# Fitting a minibinder to the helix, sheet and loops of a cupin protein

This site on a cupin domain-containing protein from Alphaproteobacteria posed a mixed chemical problem. One helix displayed positively charged arginines beside leucines and a tryptophan, while nearby strands and loops mingled nonpolar side chains with histidines, serines and threonines. A 64-residue minibinder had to complement them all. No experimental data stand behind these structures or binding outcomes; both are computed predictions.

Target sequence: MSNDTKREPRRRPGRGARLAWALAGAVAVAPIPGQPGSAQTAPGTAPQSARPLATAQPVTSERLPNVPGKTITLVRVTIPPGGSSPEHHHAGSVTAFILSGAVRSQITGGPAKVYTAGQSFFEPPGVVHMLSENASTTEPAELLAIFVADDGATLTIPGK

Starting binder: SLNVKLRSWNQFEDYADRIQDEFERKMREARGDPERMREVQREFQRDAAELKRQFEEYLDSIWV

Co-folded model of the target and the binder:
């Protein structure tokens, strides 16, 4: 007979905390991050890029309880001086909020514009982001990218 | 090990939960057996390294 002691359900810590803990590698020895400064790695794929690319740092991702089937995902994006992202589009909606520096952006049907800190732009679903680049050759740019898309969706789709 | 490419943030979180739960369970089962404990730790480190590698690739695929 199971015991009758009342048990309070335990809530798991946020799932992001576990992912962050695993990525931090509490033992620090987990990955060979590759040779420092020497990229002798042969990934076996097409070259990643000869140009400086934007990089993303994770912030959070949450399913939207009030909009079933949708997930909001936030990443912080850094674009190095002279950097860019290739042409792409999204299955969901994206807002970019500029944190620092200057970003030049153009979507299909609109003009190329430069956005600076405190400004934002919106990429509707399916619309091609034709130009996405740092407007400076000397200073980095940083933005907060806010995605709303179907659960499990690929956030960025290369090409037109 | 992970033989499937994960494609969404939720999948990365689910996998992280799974490898951590497995690590904790296996470490409890290996208590008193140092060789087994080292095997469990190496397994976790391998799985965590693959998780990190795939998550970094996923982040690199995100453009705005």
């Amino acid at each position: 007979m199971s015991n009758d002691t009342k048990r309070e359900p335990r809530r798991r810590p946020g799932r992001g905390a576990r992912l962050a803990w695993a990525l931090a590698g509490a033992v620090a020895v987990a990955p060979i991050p590759g040779q420092p400064g020497s990229a002798q790695t042969a990934p076996g794929t097409a070259p990643q890029s000869a140009r400086p690319l934007a990089t993303a740092q994770p912030v959070t991702s949450e399913r939207l309880p009030n909009v079933p089937g949708k997930t909001i995902t936030l990443v912080r994006v850094t674009i190095p001086p002279g950097g860019s992202s290739p042409e792409h589009h999204h299955a969901g909606s994206v807002t970019a909020f500029i944190l620092s520096g200057a970003v030049r952006s153009q979507i299909t049907g609109g003009p190329a514009k430069v956005y600076t800190a405190g400004q934002s732009f919106f990429e509707p679903p399916g619309v091609v982001h034709m130009l996405s680049e740092n407007a400076s050759t000397t200073e980095p740019a940083e933005l907060l990218a806010i995605f709303v898309a179907d659960d499990g969706a690929t956030l960025t789709i290369p090409g037109k | 090990s992970l033989n499937v490419k994960l494609r969404s943030w939720n999948q990365f979180e689910d996998y992280a939960d799974r490898i951590q739960d497995e690590f904790e369970r296996k470490m409890r089962e290996a208590r008193g057996d140092p060789e087994r404990m080292r095997e469990v730790q190496r397994e976790f480190q391998r799985d965590a390294a693959e998780l990190k590698r795939q998550f970094e690739e996923y982040l690199d695929s995100i453009w705005v």

Initially, the binder's first helix faced target R15, R18, L19 and W21, with binder W9 reaching the strand from P58 to S61. Its second helix lay along target L19, W21, L23 and P58, and its tail, I62 to V64, met the strands and loops around target H88, F147 and T156. Each trial made substitutions in the current lead, the best binder so far.

## The first helix and the tail

Trial 1 put W9→F, D47→N and W63→G on the binder: predicted binding was far down against the starting design. No reliable pose emerged. Binder W9 had covered target L19, P58 to S61 and T73, W63 had rested against loop residues including P86 and H88, and D47 had lacked a steady partner. Shrinking both tryptophans plausibly cost packing, but the three effects could not be separated.

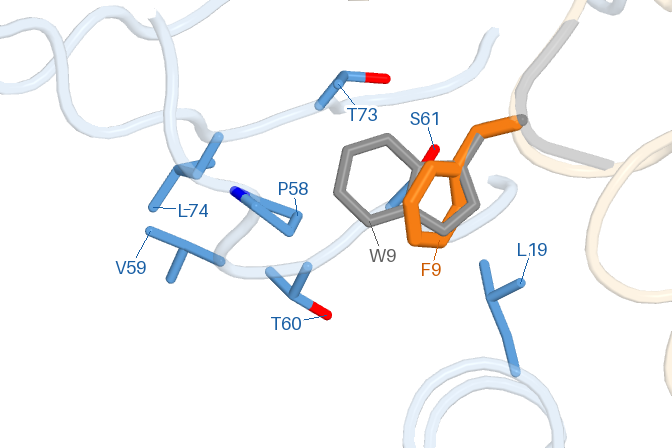
W9→F overlaid on the earlier pose, with the old side chain gray, the new one orange and target residues, including L19, P58 and T73, blue. Here and below, any dashes link polar atoms that lie close in one sampled model; the discussion ignores those that don't recur across predictions.

In trial 2, the E13→I variant was compared with the current lead, and its predicted binding was judged equivalent. Binder E13 had formed a salt bridge with target R15 and a hydrogen bond to the G16 backbone; isoleucine simply packed against both. Binder D14 also lost its bridge to R15, while N10 gained a hydrogen bond there. The charge at position 13 seemed dispensable, but the substitution was not kept.

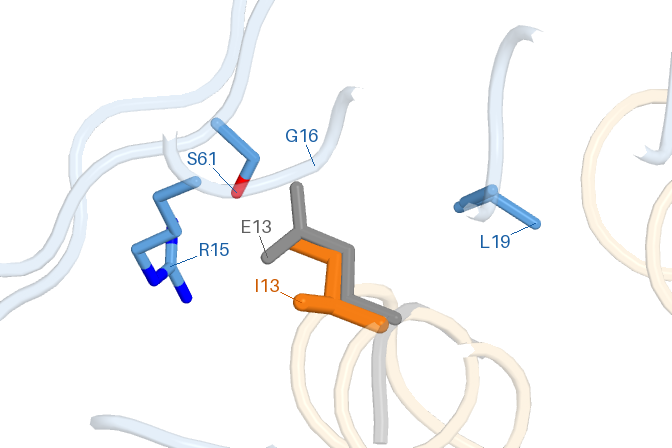
E13→I beside target R15, G16 and L19.

Following W9→Y in trial 3, the binder was predicted to bind more weakly. Tryptophan had spanned target L19 and the strand around T60, and a smaller ring may have covered that surface less well in this design. Without a dependable pose, that remained conjecture, and the starting design stayed.

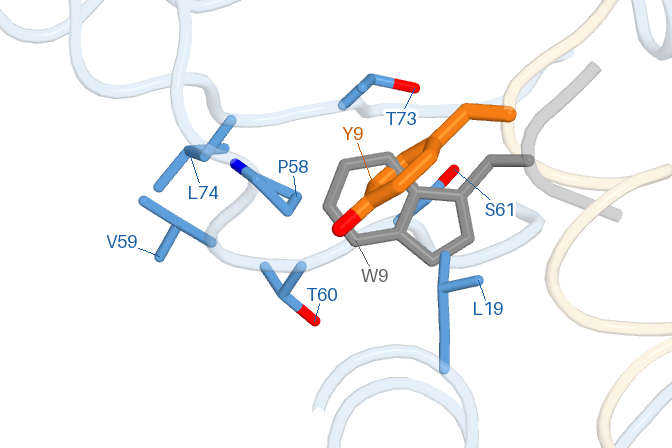
W9→Y near target L19, P58, T60 and T73.

In trial 4, E24→R, L59→A and I62→L together were expected to lower affinity. Binder E24 had grazed target R18, L59 had touched P58, and I62 had met V75 and F147. Charge repulsion or poorer nonpolar packing could have contributed, but the variant could not be placed with confidence and was dropped.

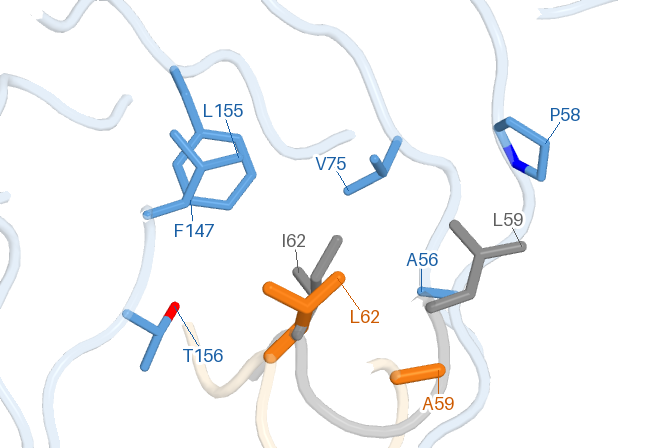
I62→L and L59→A with target P58, V75 and F147.

## Along the target helix and its neighbouring strand

Trial 5 had the binder take on Q20→I, and the computed result was an improvement in binding. Glutamine had lain against target R18 and W21; isoleucine kept both and added A22. Binder N10 also gained a hydrogen bond to target R15. A branched hydrocarbon probably suited the indole ring, the alanine methyl and the arginine's aliphatic stem better than a polar amide did. This variant became the current lead.

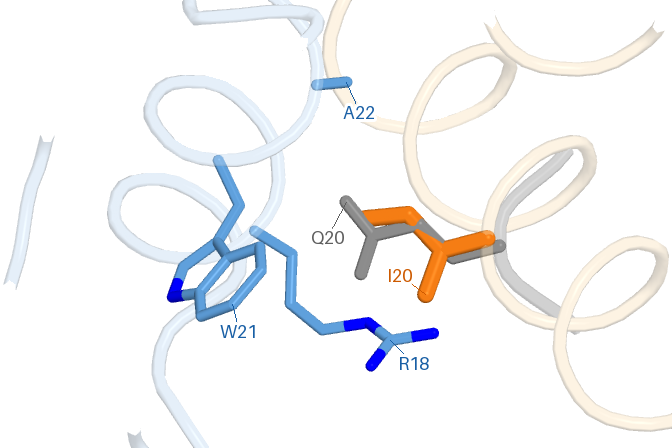
Q20→I beside target R18, W21 and A22.

The trial 6 variant, with W9→Y, E13→L and F55→Y, was predicted to bind better. Binder Y9 kept target P58 and T60 but gave up S61 and T73. L13 packed against target R15 and L19 without the former salt bridge, and Y55 held target L19 and L23 while leaving P58. Binder I62 gained target A56, and N10 lost its hydrogen bonds to R15.

All three substitutions were carried forward. Since W9→Y alone had been unfavourable, either its companions outweighed it or the altered background changed its effect. Leucine may have suited the nonpolar surface by target L19, but no trial isolated it.

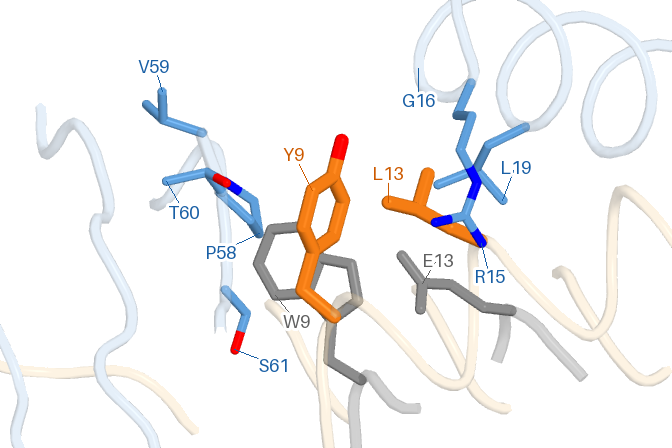
W9→Y and E13→L with target R15, L19, P58 and T60.

Trial 7 placed F23→Q on the binder: modelled binding was flat against the current lead. Phenylalanine had leaned on target W21, which glutamine only brushed. Elsewhere, binder Y9 gained target S61 and V64 lost a backbone hydrogen bond to H129. The aromatic contact appeared to contribute little overall, though F23 was retained.

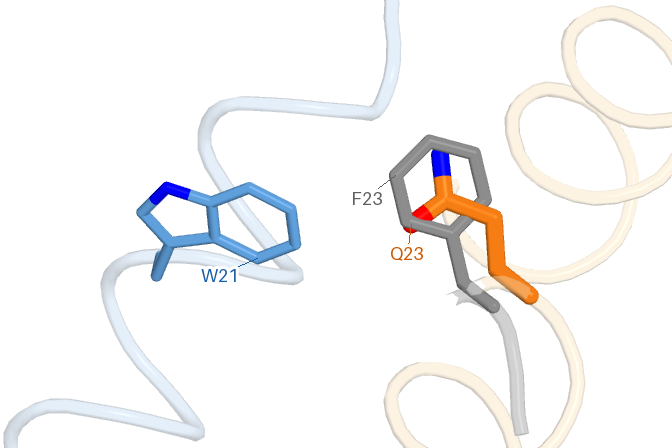
F23→Q next to target W21.

In trial 8, the A48→M variant was weighed against the current lead, and its computed binding was judged worse. Alanine, on the binder's second helix, had touched target A26, whereas methionine met A22 and G25. A long side chain may have been awkward where the helices approached closely, so alanine stayed.

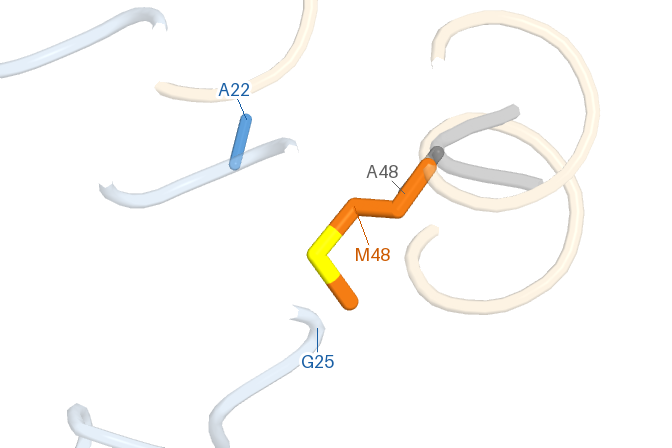
A48→M near target A22 and G25, with the old binder overlaid on the new pose.

Following D17→W in trial 9, the binder was predicted to bind far more weakly. Aspartate had formed salt bridges with both target R15 and R18, and the variant yielded no trustworthy pose. A bulky, neutral indole could not reproduce that charge pairing, which likely explained the loss. D17 was kept.

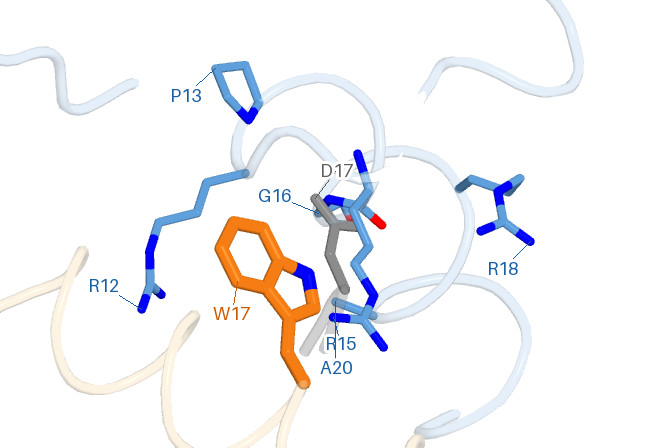
D17→W among target R15, G16 and R18.

In trial 10, A48→L was expected to lower affinity. Leucine kept alanine's contact with target A26 and added A22, but binder I20 lost A22 and binder L51 lost target L23. As with methionine, extra bulk seemed to fit poorly, here at the expense of neighbouring contacts. The current lead stood.

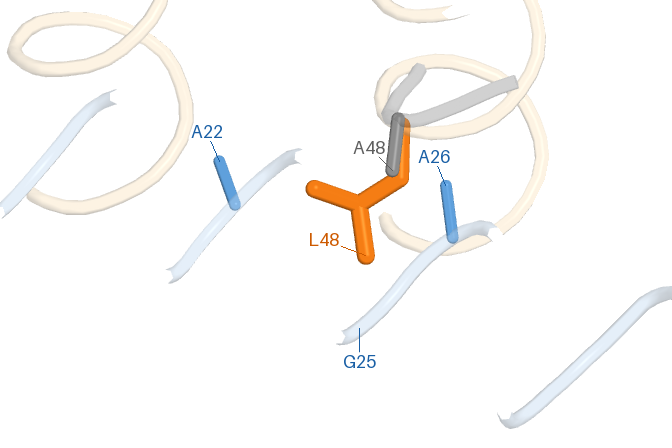
A48→L facing target A22, G25 and A26.

## The strands and loops around the tail

Trial 11 had the binder take on N10→L, L59→I and W63→V, and the predicted result was improved binding. Binder N10 had only skimmed target R15 and S61, whereas leucine lay along S61, E62 and R63. I59 kept target P58 and added A56. V63 gave up target S85, P86 and P158 but preserved packing with H88 and T156, along with the backbone hydrogen bond to T156.

Broader nonpolar contact with the strands may have driven the gain, although no single substitution could be credited. All three entered the current lead.

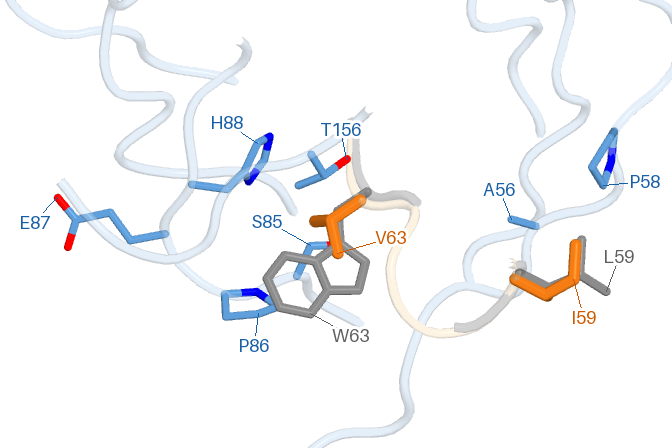
W63→V and L59→I with target A56, P58, H88 and T156.

The trial 12 variant, with D17→E, Y55→F and V64→L, was predicted to bind far worse. Binder E17 bridged to target R18 but no longer to R15, while F55 added target P58 to L19 and L23. The tail rearranged: V64 had packed against target A145 and F147 and hydrogen bonded through its backbone to H129 and S132, but L64 sat by P86, H88, T156 and P158. The bond to target T156 passed from binder V63 to I62. Either the shifted tail or the lost salt bridge could have been costly, and nothing was kept.

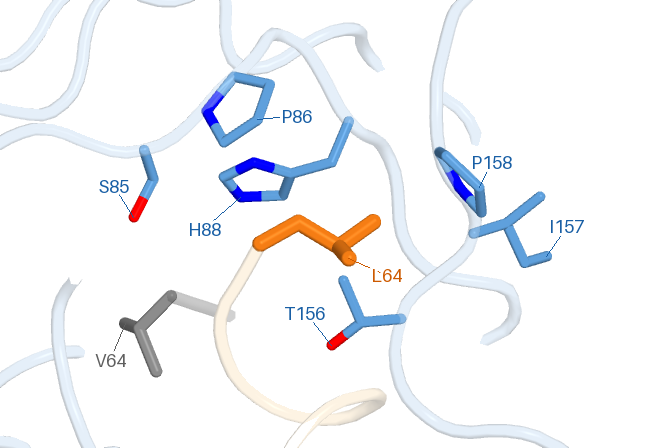
V64→L near target P86, H88, T156 and P158, with the old binder overlaid on the new pose.

## The nonpolar face of the target helix

Trial 13 put L51→V on the binder: predicted binding was down against the current lead. Leucine had reached target L19 and L23, but valine scarcely met L23. One carbon shorter and less favourable in a helix, valine probably left this leucine cluster underfilled. L51 remained.

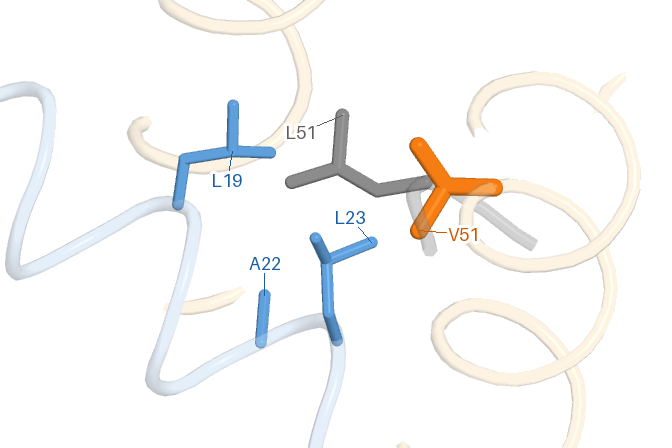
L51→V opposite target L19, A22 and L23.

In trial 14, the K52→F variant was set against the current lead, and its modelled binding was judged equivalent. Lysine had touched target L23; phenylalanine added A26 and V27, while binder F44 lost target G25. The wider contact brought no evident benefit, and lysine stayed.

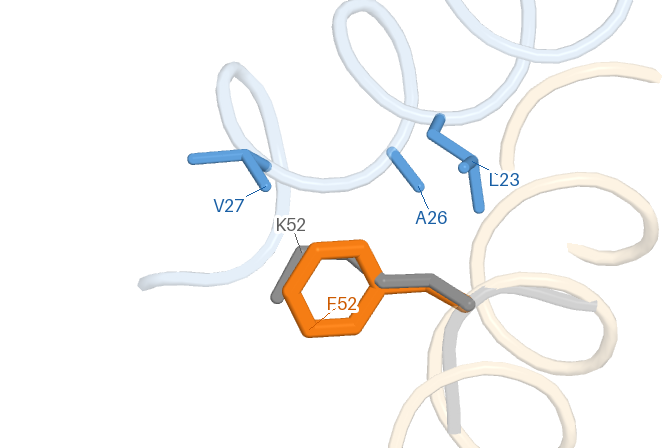
K52→F beside target L23, A26 and V27.

Following F12→E, I20→W and A48→V in trial 15, the binder was predicted to bind far more weakly. Binder F12 had covered target L19, I20 had fitted against R18, W21 and A22, and A48 had lightly touched A22. A charge against leucine and added bulk between the helices were both plausible liabilities, but no reliable pose was available to distinguish them. The variant was set aside.

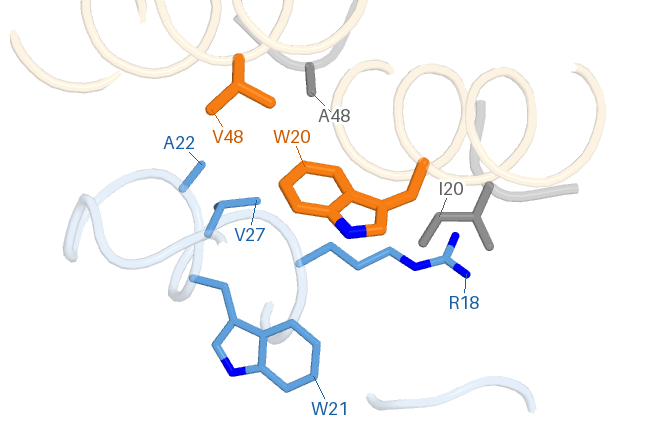
I20→W and A48→V with target R18, W21, A22 and V27.

## The tail tip and the arginine patch

In trial 16, V64→S was expected to lower affinity greatly. Serine held no steady contact, losing valine's packing against target A145 and F147 and its backbone hydrogen bonds to H129 and S132. Binder I62 also lost target F147, I59 lost A56 and L10 lost S61. Together with the displaced leucine of trial 12, this suggested that both valine's nonpolar character and its compact shape helped seat the tail. V64 was retained.

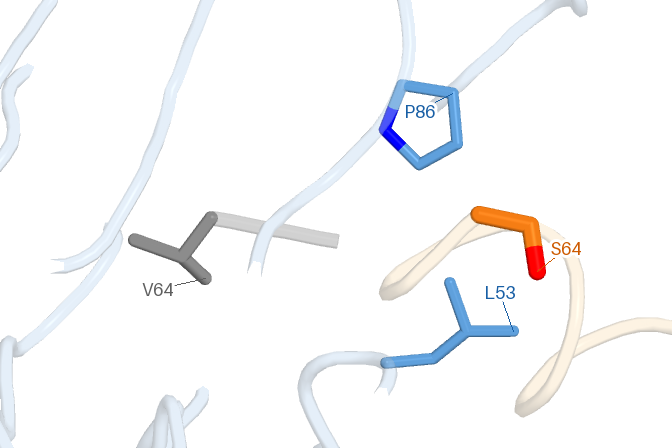
V64→S with target L53 and P86, the old binder overlaid on the new pose.

Trial 17 had the binder take on D14→W, A48→Y and V63→E, and the computed result was a large loss of binding. Binder D14 had paired with target R15, A48 had sat just within reach of A22, and V63 had packed against H88 and T156. The new pose was uncertain, so a lost salt bridge, crowding and a partly buried charge all remained possible causes. None of the substitutions was adopted.

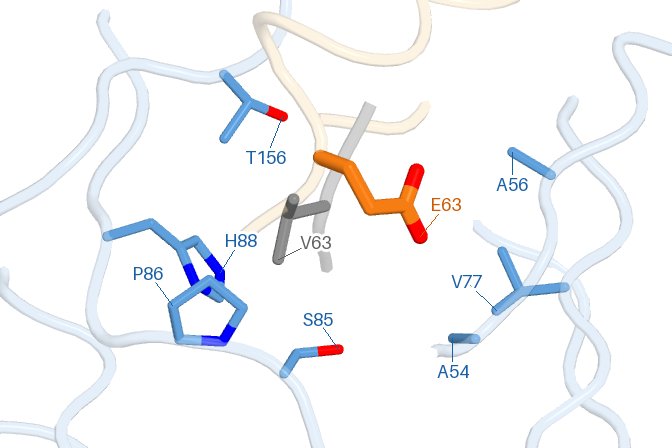
V63→E overlaid on the earlier pose, near target P86, H88 and T156.

## The whole interface

The best design was the trial 11 variant, predicted to bind far better than the start. It carried W9→Y, N10→L, E13→L, Q20→I, F55→Y, L59→I and W63→V.

Final binder: SLNVKLRSYLQFLDYADRIIDEFERKMREARGDPERMREVQREFQRDAAELKRQYEEYIDSIVV

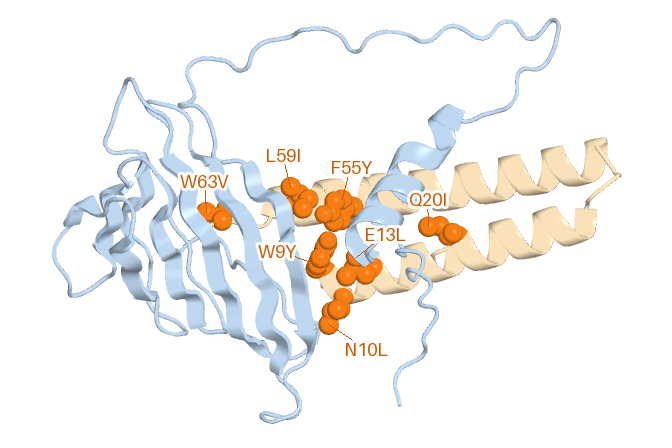
The final complex, with the target pale blue, the binder pale orange and side chains that differ from the start as orange spheres.

The predictions favoured a binder with aspartates at 14, 17 and 21 facing target R15 and R18, the evidence being strongest for D17. Beside them, they favoured largely nonpolar cover of the target helix from binder F12, L13, I20, L51 and Y55, with single substitutions supporting I20 and L51. Binder Y9, L10 and I59 covered the strands, and a branched aliphatic tail of I62, V63 and V64 combined packing around target H88 and F147 with backbone hydrogen bonds.

Binder positions 23 and 52 tolerated the substitutions tried. The predictions argued against enlarging A48, shortening L51, giving up D17's paired salt bridges, or exchanging the compact, nonpolar V64 for a polar residue.